# Side-chain replacements in an antibody Fv designed against an egalitarian protein homolog

The target was egalitarian protein homolog isoform X5 from Mytilus californianus.

Target sequence: MAAKYDGAGEQNKQTKNYILISSNEEAKELFKRIDTNKHNIATLGLDVEAVELGSSWKGVVSIVQIKIQDKPPYLIDIYGSKIDLKATLFNDIMKSEEIEKVIHDPRNDSSMLYETYKTEMRNVFDTQVDRNF

Starting Fv, numbered sequentially along each chain: VH: EVKLQESGPGLVAPSQSLSITCTVSGFSLTDYKVNWVRQPPGKGLEWLGMILYSGSTYYNSALKSRLSISKDNSKSQVFLKMNSLQTDDTARYYCARGRGHTYRTGLAYWGQGTSVTVSS VL: DIELTQSPASLAVSLGQRATISCRASKSLNVFGYDTLFWYQQKPGQPPKLLIYLASKLESGVPDRFWGSGSGTDFTLNIHPVEEEDAATYYCQHAFPRTATFGAGTKLEIK

Predicted starting complex, target first:
């Protein structure tokens, strides 16, 4: 079932199952909130989507999805909204041992994020294989 | 080869403090977390807490006020301190590590444990 | 905090038969698609030995006559066929990123 989220709020009058992040200001606030609440947020789900995937499994990062337990997923519109994750606490959170990142097939996602943002990740659980960065 | 070995005082009087050292080899404390677990004679296992490679610590909520875990990365040692001992703190104390870097691998490596008796 | 309830507290099983040990959690142990529930065997005078991780995955070197099943809040450890060397106490354990809890244990005796 497809989910739709409004970046203006986490809850809206419609039944929405995601929160759209469509500006640099919203992205900064999201990662600041995660960092500020890290004692309550011990695990994040992470997924990366790309457009124009090439034969080398590489494309332009289009969307980064962040899932916090008991909340709708956040969809960060990187490409369409020209969001610069380097200007947020994203890399700090990815490197943090305090917050676990759960990734399905992190080889692909980790490669794209590293090539785009020079993101180094720690405390990563690969849902296919127990791999750590 | 991954090894963990506990050493402690053996016998301690009530109201005193317990200090136990876990000496590790075959891995770096900058890469792995270490857990502490105890087992009273004839009873079950009780998780006490852990120290992350960063030095951050987490404790069993029931014992948190009396526990302190620390480490010395250069000496490959992890320390457990417990204050205000009572006779029901008598137990075998273990340090343990997961196979991987995450908690999702369970505790694959254990020391032999050290016996601590709290008695006057 | 999460409570783990093991049952039975003890059981006696004949050689070659099946032993089934239950572990129930006070709330779901699923964290992003995996149940963070573990099973350990402990023989007298020895530290615990990890058998099963993530509810159903067999730890290296453990015979496949051991297996875990269940999800969410209800889990089982199965041993079939039971052998003499399986006389031990078995513990379930959950872990989250910053905490862990053991069940009270189940003693298995061979008839």
């Amino acid at each position: 079932m497809a989910a739709k989220y409004d970046g203006a709020g986490e809850q809206n009058k419609q039944t929405k199952n995601y929160i759209l992040i469509s500006s640099n200001e919203e992205a900064k606030e999201l990662f600041k909130r995660i960092d500020t609440n890290k004692h309550n947020i011990a695990t994040l789900g992470l997924d990366v989507e790309a457009v124009e995937l090439g034969s080398s499994w590489k494309g332009v990062v289009s969307i980064v999805q962040i899932k916090i337990q008991d909340k709708p997923p956040y969809l960060i519109d990187i490409y369409g909204s020209k969001i610069d994750l380097k200007a947020t606490l994203f890399n700090d959170i990815m490197k943090s041992e305090e917050i676990e990142k759960v990734i399905h097939d992190p080889r692909n996602d980790s490669s794209m994020l590293y090539e785009t943002y020079k993101t180094e990740m720690r405390n990563v659980f690969d849902t296919q294989v127990d791999r750590n960065f | 080869e991954v090894k963990l070995q506990e050493s402690g005082p053996g016998l301690v009087a009530p109201s005193q403090s317990l200090s136990i050292t876990c000496t590790v080899s075959g891995f770096s404390l900058t890469d792995y977390k270490v857990n502490w677990v105890r087992q009273p004679p004839g009873k079950g296992l009780e998780w006490l807490g852990m120290i992350l490679y960063s030095g951050s610590t987490y404790y069993n909520s029931a014992l948190k006020s009396r526990l302190s875990i620390s480490k010395d990365n250069s000496k490959s040692q992890v320390f457990l301190k417990m204050n205000s001992l009572q006779t029901d703190d008598t137990a075998r104390y273990y340090c343990a590590r997961g196979r991987g870097h995450t908690y999702r691998t369970g505790l694959a490596y254990w020391g032999q444990g050290t016996s601590v008796t709290v008695s006057s | 905090d999460i409570e783990l309830t093991q049952s039975p507290a003890s059981l006696a099983v004949s050689l070659g038969q099946r032993a089934t040990i239950s572990c129930r959690a006070s709330k779901s142990l699923n964290v992003f698609g995996y149940d963070t529930l573990f099973w350990y065997q402990q023989k007298p005078g020895q530290p615990p030995k990890l058998l099963i991780y993530l509810a159903s995955k067999l730890e290296s070197g453990v015979p496949d006559r051991f297996w875990g099943s269940g999800s969410g809040t209800d889990f089982t450890l199965n041993i079939h066929p039971v052998e003499e060397e399986d006389a031990a106490t078995y513990y379930c354990q959950h872990a989250f990123p910053r905490t862990a809890t053991f069940g009270a244990g189940t003693k298995l005796e061979i008839k």

All structures and outcomes were computed predictions, and none was tested experimentally.

## Heavy Y53->F + heavy Y103->F

Heavy Y53 lay against target E97 and R122 and hydrogen-bonded to both, while heavy Y103 hydrogen-bonded to target E100. In this variant, the binder's predicted hold on the target was about the same, and the starting design remained the template. The phenylalanines still touched target E97 and E100, respectively, but the hydrogen bonds and the R122 contact disappeared, suggesting that these contributed little on balance.

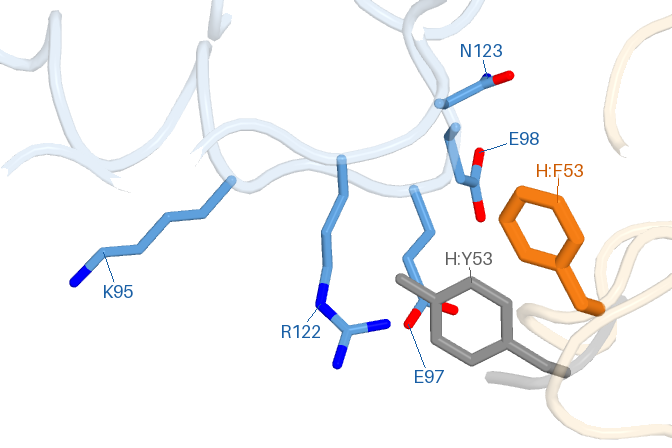
Heavy Y53->F near target E97, R122 and N123, with the old side chain gray, the new one orange and target residues blue. These views use one predicted model apiece and draw its polar contacts as dashes; some don't hold up in repeat predictions, and the text doesn't count them.

## Heavy R104->D

Heavy R104 formed a salt bridge with target E100 and rested on target F125. The computed call was worse, so the template was kept. The aspartate could not be placed reliably, but the charge reversal probably exchanged attraction to target E100 for repulsion.

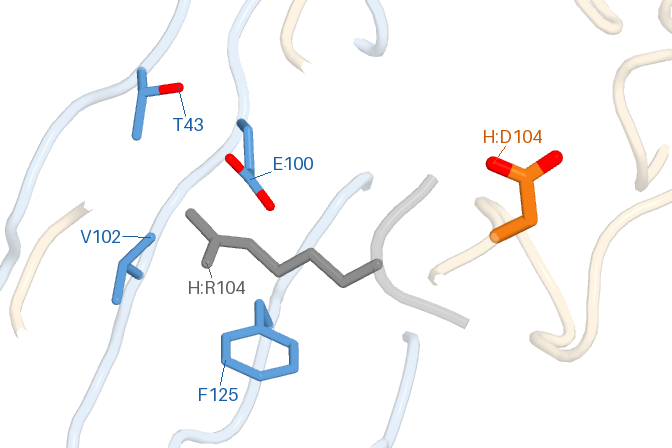
Heavy R104->D, superimposed on the template's pose, near target E100 and F125.

## Light R98->Y

Light R98 hydrogen-bonded to the backbone of target K38, H39 and E98 and touched target H39 and A42. In predicted binding, the advantage went to the template, which was retained. The variant's geometry was uncertain. A single tyrosine hydroxyl presumably could not replace the several hydrogen-bond donors of arginine.

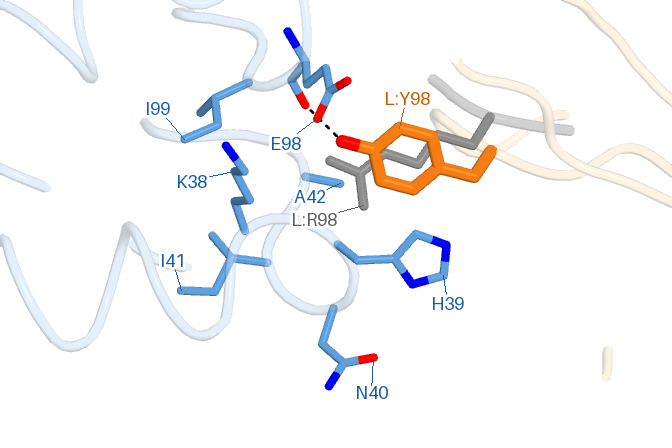
Light R98->Y near target K38, H39, A42 and E98.

## Light F32->I

Light F32 covered the target strand residues T43, L44, G45, K67 and V102. When isoleucine was introduced, predicted binding improved, and the variant became the template. Light I32 contacted target T43, Q69 and V102, and both it and light N30 gained backbone hydrogen bonds to target Q69. Heavy T102 also reached target F125. The smaller side chain may have let light CDR1 settle closer to the target.

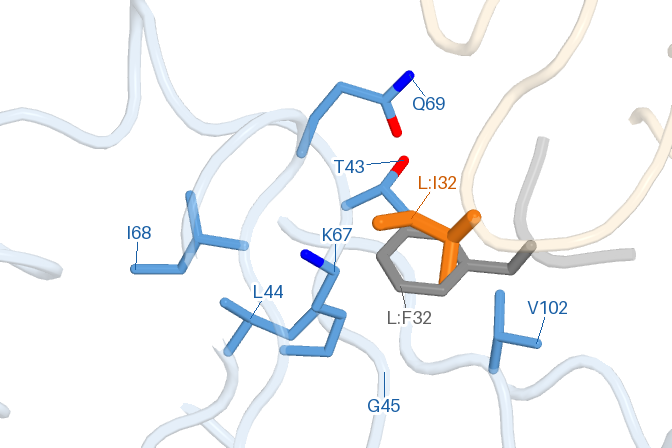
Light F32->I near target T43, K67, Q69 and V102.

## Heavy T102->E

Heavy T102, in CDR3, lay against target F125. The replacement was predicted to destabilize the complex and was dropped. Glutamate kept the same contact, so the contacts did not explain the result. One possibility was the cost of a negative charge beside an aromatic ring and near target E100.

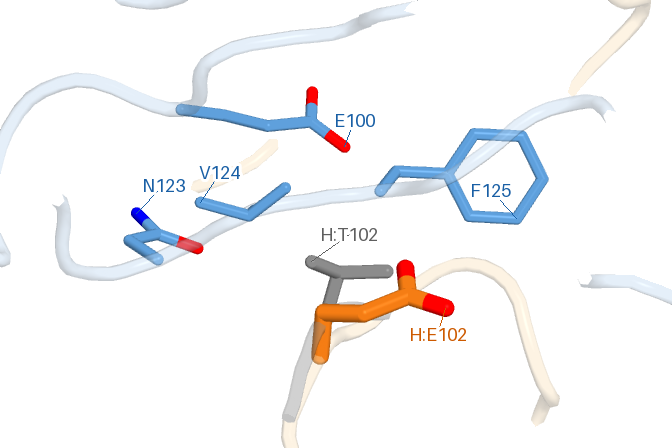
Heavy T102->E near target E100 and F125.

## Heavy S54->K

Heavy S54, in CDR2, made a backbone hydrogen bond to target E97. In the lysine variant, the modelled hold on the target was much stronger, and the replacement was carried forward.

Heavy K54 kept that bond and packed against target E97 and R122. Heavy K33 and Y53 gained contacts with target N123, and heavy G55 gained a backbone hydrogen bond to target E97. Heavy Y53 lost its packing against target E97, heavy S56 its bond to target E98, and light L54 its contact with target F125. The long, positive side chain probably suited this acidic target loop, although the surrounding rearrangement may also have contributed.

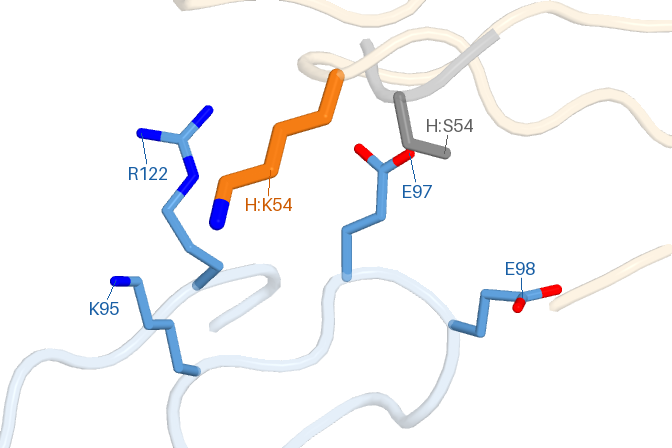
Heavy S54->K near target E97, E98 and R122.

## Light I32->D

In the template, light I32 touched target T43, K67, Q69 and V102, with a backbone hydrogen bond to Q69. The computed call was far worse, and isoleucine stayed. Aspartate retained only the contact with target V102. A short, charged side chain probably covered this partly nonpolar surface poorly and was costly to withdraw from water.

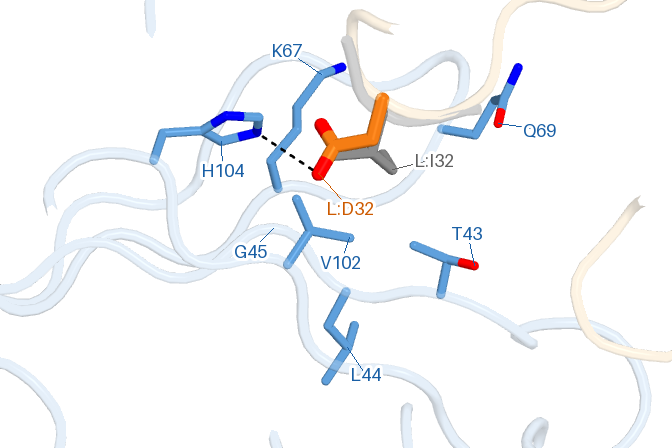
Light I32->D near target T43, K67, Q69 and V102.

## Heavy L52->W

Heavy L52 rested against target E97. The comparison of predicted binding gave a large advantage to the template, which was kept. Tryptophan touched both target E97 and E98, but heavy Y53, G55 and S56 lost their backbone hydrogen bonds to E97. The bulky ring apparently displaced heavy CDR2, a cost that the extra packing did not repay.

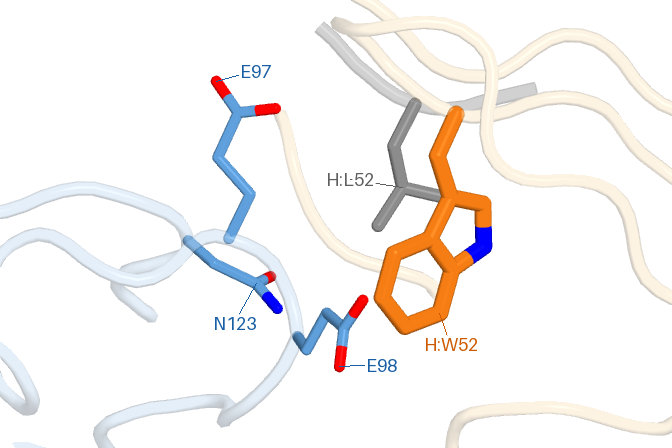
Heavy L52->W near target E97, E98 and N123.

## Heavy K33->R + light I32->Q

Heavy K33 hydrogen-bonded to target N123, and light I32 lay against target T43, K67, Q69 and V102. When both replacements were introduced, predicted binding improved, and both entered the template.

Heavy R33 kept the bond to target N123. Light Q32 still touched target T43 and V102, preserved the backbone bond to target Q69 and added a hydrogen bond to the backbone of target K67. Heavy T102 and T105 reached target N132 and F133, respectively, while heavy R104 lost packing against target E100 and light V31 against target T43. A neutral amide may have offered hydrogen bonding without the charge of aspartate, but neither replacement was tested alone, so the gain could not be assigned to either.

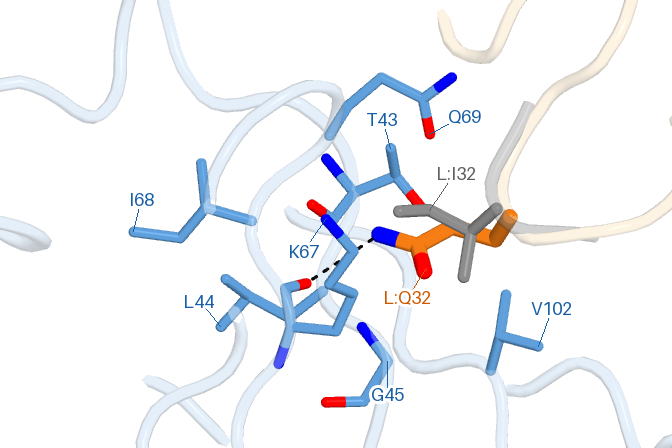
Light I32->Q near target T43, K67, Q69 and V102.

## Light P97->R

Light P97, in CDR3, sat against target A42 and T43. Arginine was predicted to destabilize the complex severely and was not adopted. No dependable binding geometry emerged. The site may have lacked room for a long, charged side chain, or the loop may have needed the rigidity of proline.

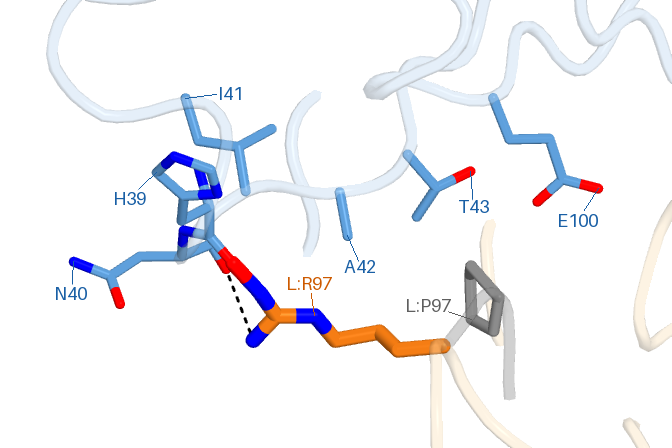
Light P97->R near target A42 and T43.

## Light R98->D

Light R98 still bonded to the backbone of target K38, H39 and E98 and touched target A42. In this variant, the expected hold on the target was much weaker, so arginine remained. Aspartate only grazed target H39. Heavy Y58 also lost its bond to target E98, and heavy T102 its contact with target F125. Together with the tyrosine variant, this suggested that the target's backbone carbonyls favored multiple donors, which a carboxylate lacks.

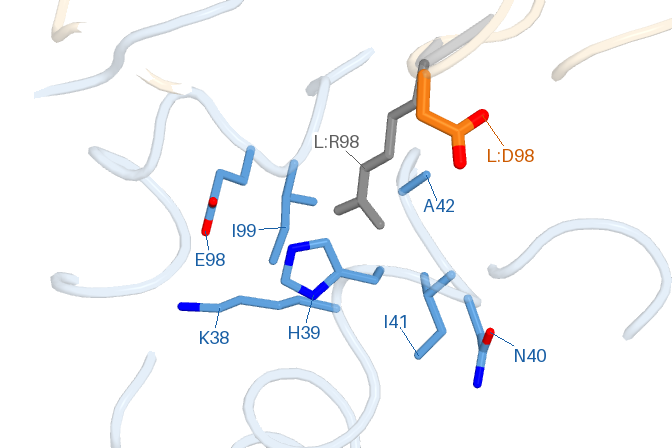
Light R98->D near target K38, H39, A42 and E98.

## Light Y34->R

Light Y34 packed against target F125 and T127 and hydrogen-bonded to the T127 backbone. The computed call was worse, and the template stood. Arginine kept the hydrogen bond, and both it and light K57 formed salt bridges with target D130. However, the tyrosine's packing vanished, heavy T102 left target F125, and light Y53 left target V129 and F133. The new charge pairs seemingly did not compensate for the lost nonpolar contact.

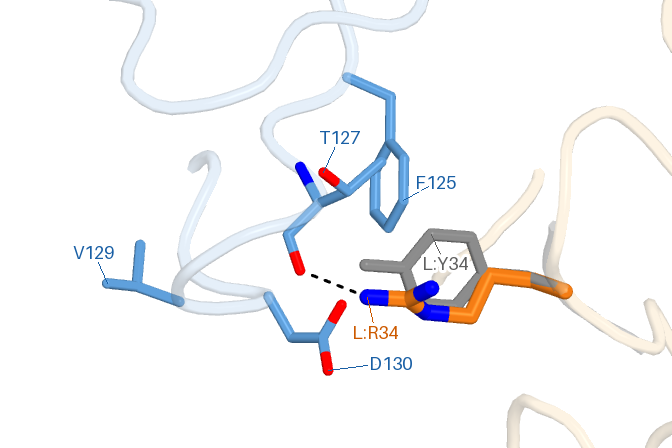
Light Y34->R near target F125, T127, V129 and D130.

## Heavy R33->A

Heavy R33, in CDR1, hydrogen-bonded to target N123. Predicted binding favored the template by a wide margin, and arginine was retained. Alanine made no persistent target contact. Heavy T102 gained bonds to the backbone of target V124 and D126, and heavy Y103 reached target N123, but heavy S56 and Y58 lost interactions with target E98, and heavy R99 with target F133. A long donor here probably helped to position the neighboring loops on the target.

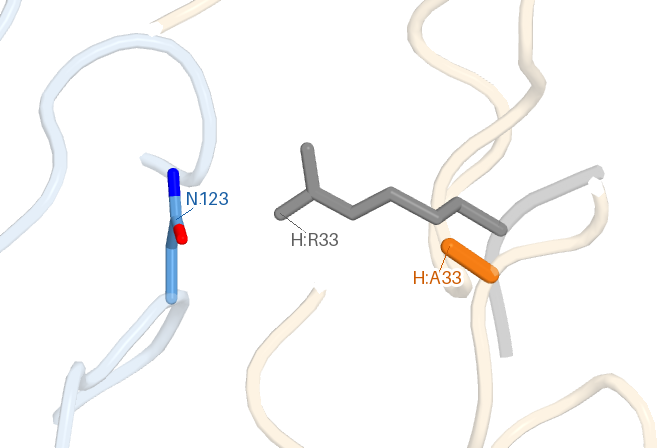
Heavy R33->A near target N123.

## Heavy Y58->R + heavy Y103->R

Heavy Y58 and Y103 packed against and hydrogen-bonded to target E98 and E100, respectively. When both arginines were introduced, predicted binding was greatly weakened, and the pair was discarded. Their placement was too uncertain to interpret, and neither could be blamed individually. Aromatic packing may have mattered more than opposite charge at one or both sites.

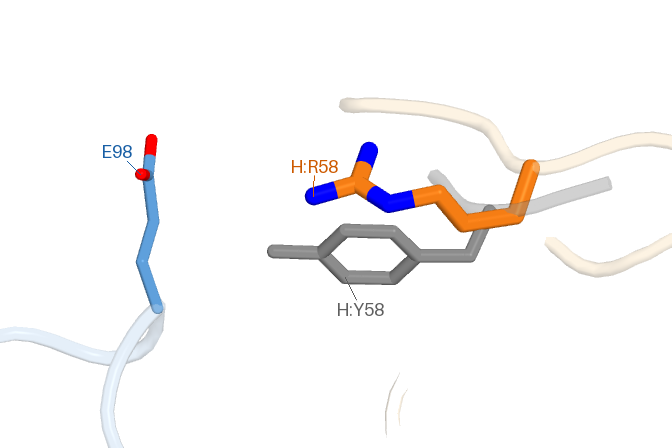
Heavy Y58->R near target E98.

## Final design and predicted preferences of the target

The best design carried heavy K33->R + heavy S54->K + light F32->Q. It was predicted to bind far better than the starting Fv, and its interface was modelled with confidence.

Final sequence: VH: EVKLQESGPGLVAPSQSLSITCTVSGFSLTDYRVNWVRQPPGKGLEWLGMILYKGSTYYNSALKSRLSISKDNSKSQVFLKMNSLQTDDTARYYCARGRGHTYRTGLAYWGQGTSVTVSS VL: DIELTQSPASLAVSLGQRATISCRASKSLNVQGYDTLFWYQQKPGQPPKLLIYLASKLESGVPDRFWGSGSGTDFTLNIHPVEEEDAATYYCQHAFPRTATFGAGTKLEIK

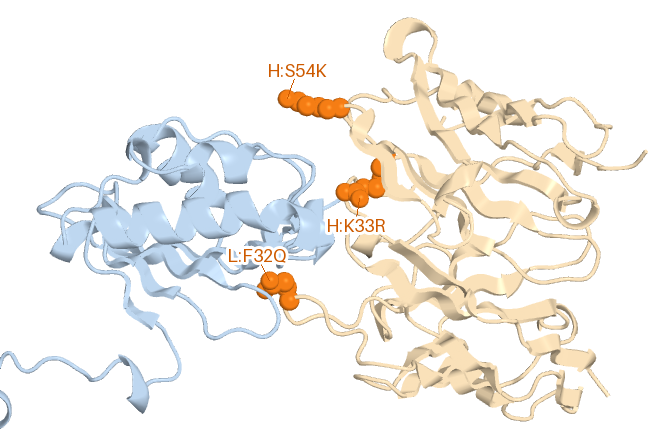
The final complex, with the target pale blue, the binder pale orange and the side chains that differ from the start as orange spheres.

Around target E97, E98 and N123, the predictions favored a heavy CDR2 able to make backbone hydrogen bonds, with leucine rather than tryptophan at heavy 52, lysine at heavy 54, and a long donor nearby at heavy 33. They favored arginine at heavy 104, opposite target E100, and at light 98, against the target backbone. Uncharged side chains were preferred for packing: isoleucine or glutamine at light 32, proline at light 97, and tyrosine at light 34 with threonine at heavy 102 against target F125. The hydroxyls of heavy Y53 and Y103 appeared dispensable in the starting design.

The predictions disfavored every acidic replacement tried, added bulk at heavy 52, and truncation at heavy 33. They also disfavored arginine in place of tyrosine or proline rings that lay against the target, even where an acidic partner was within reach.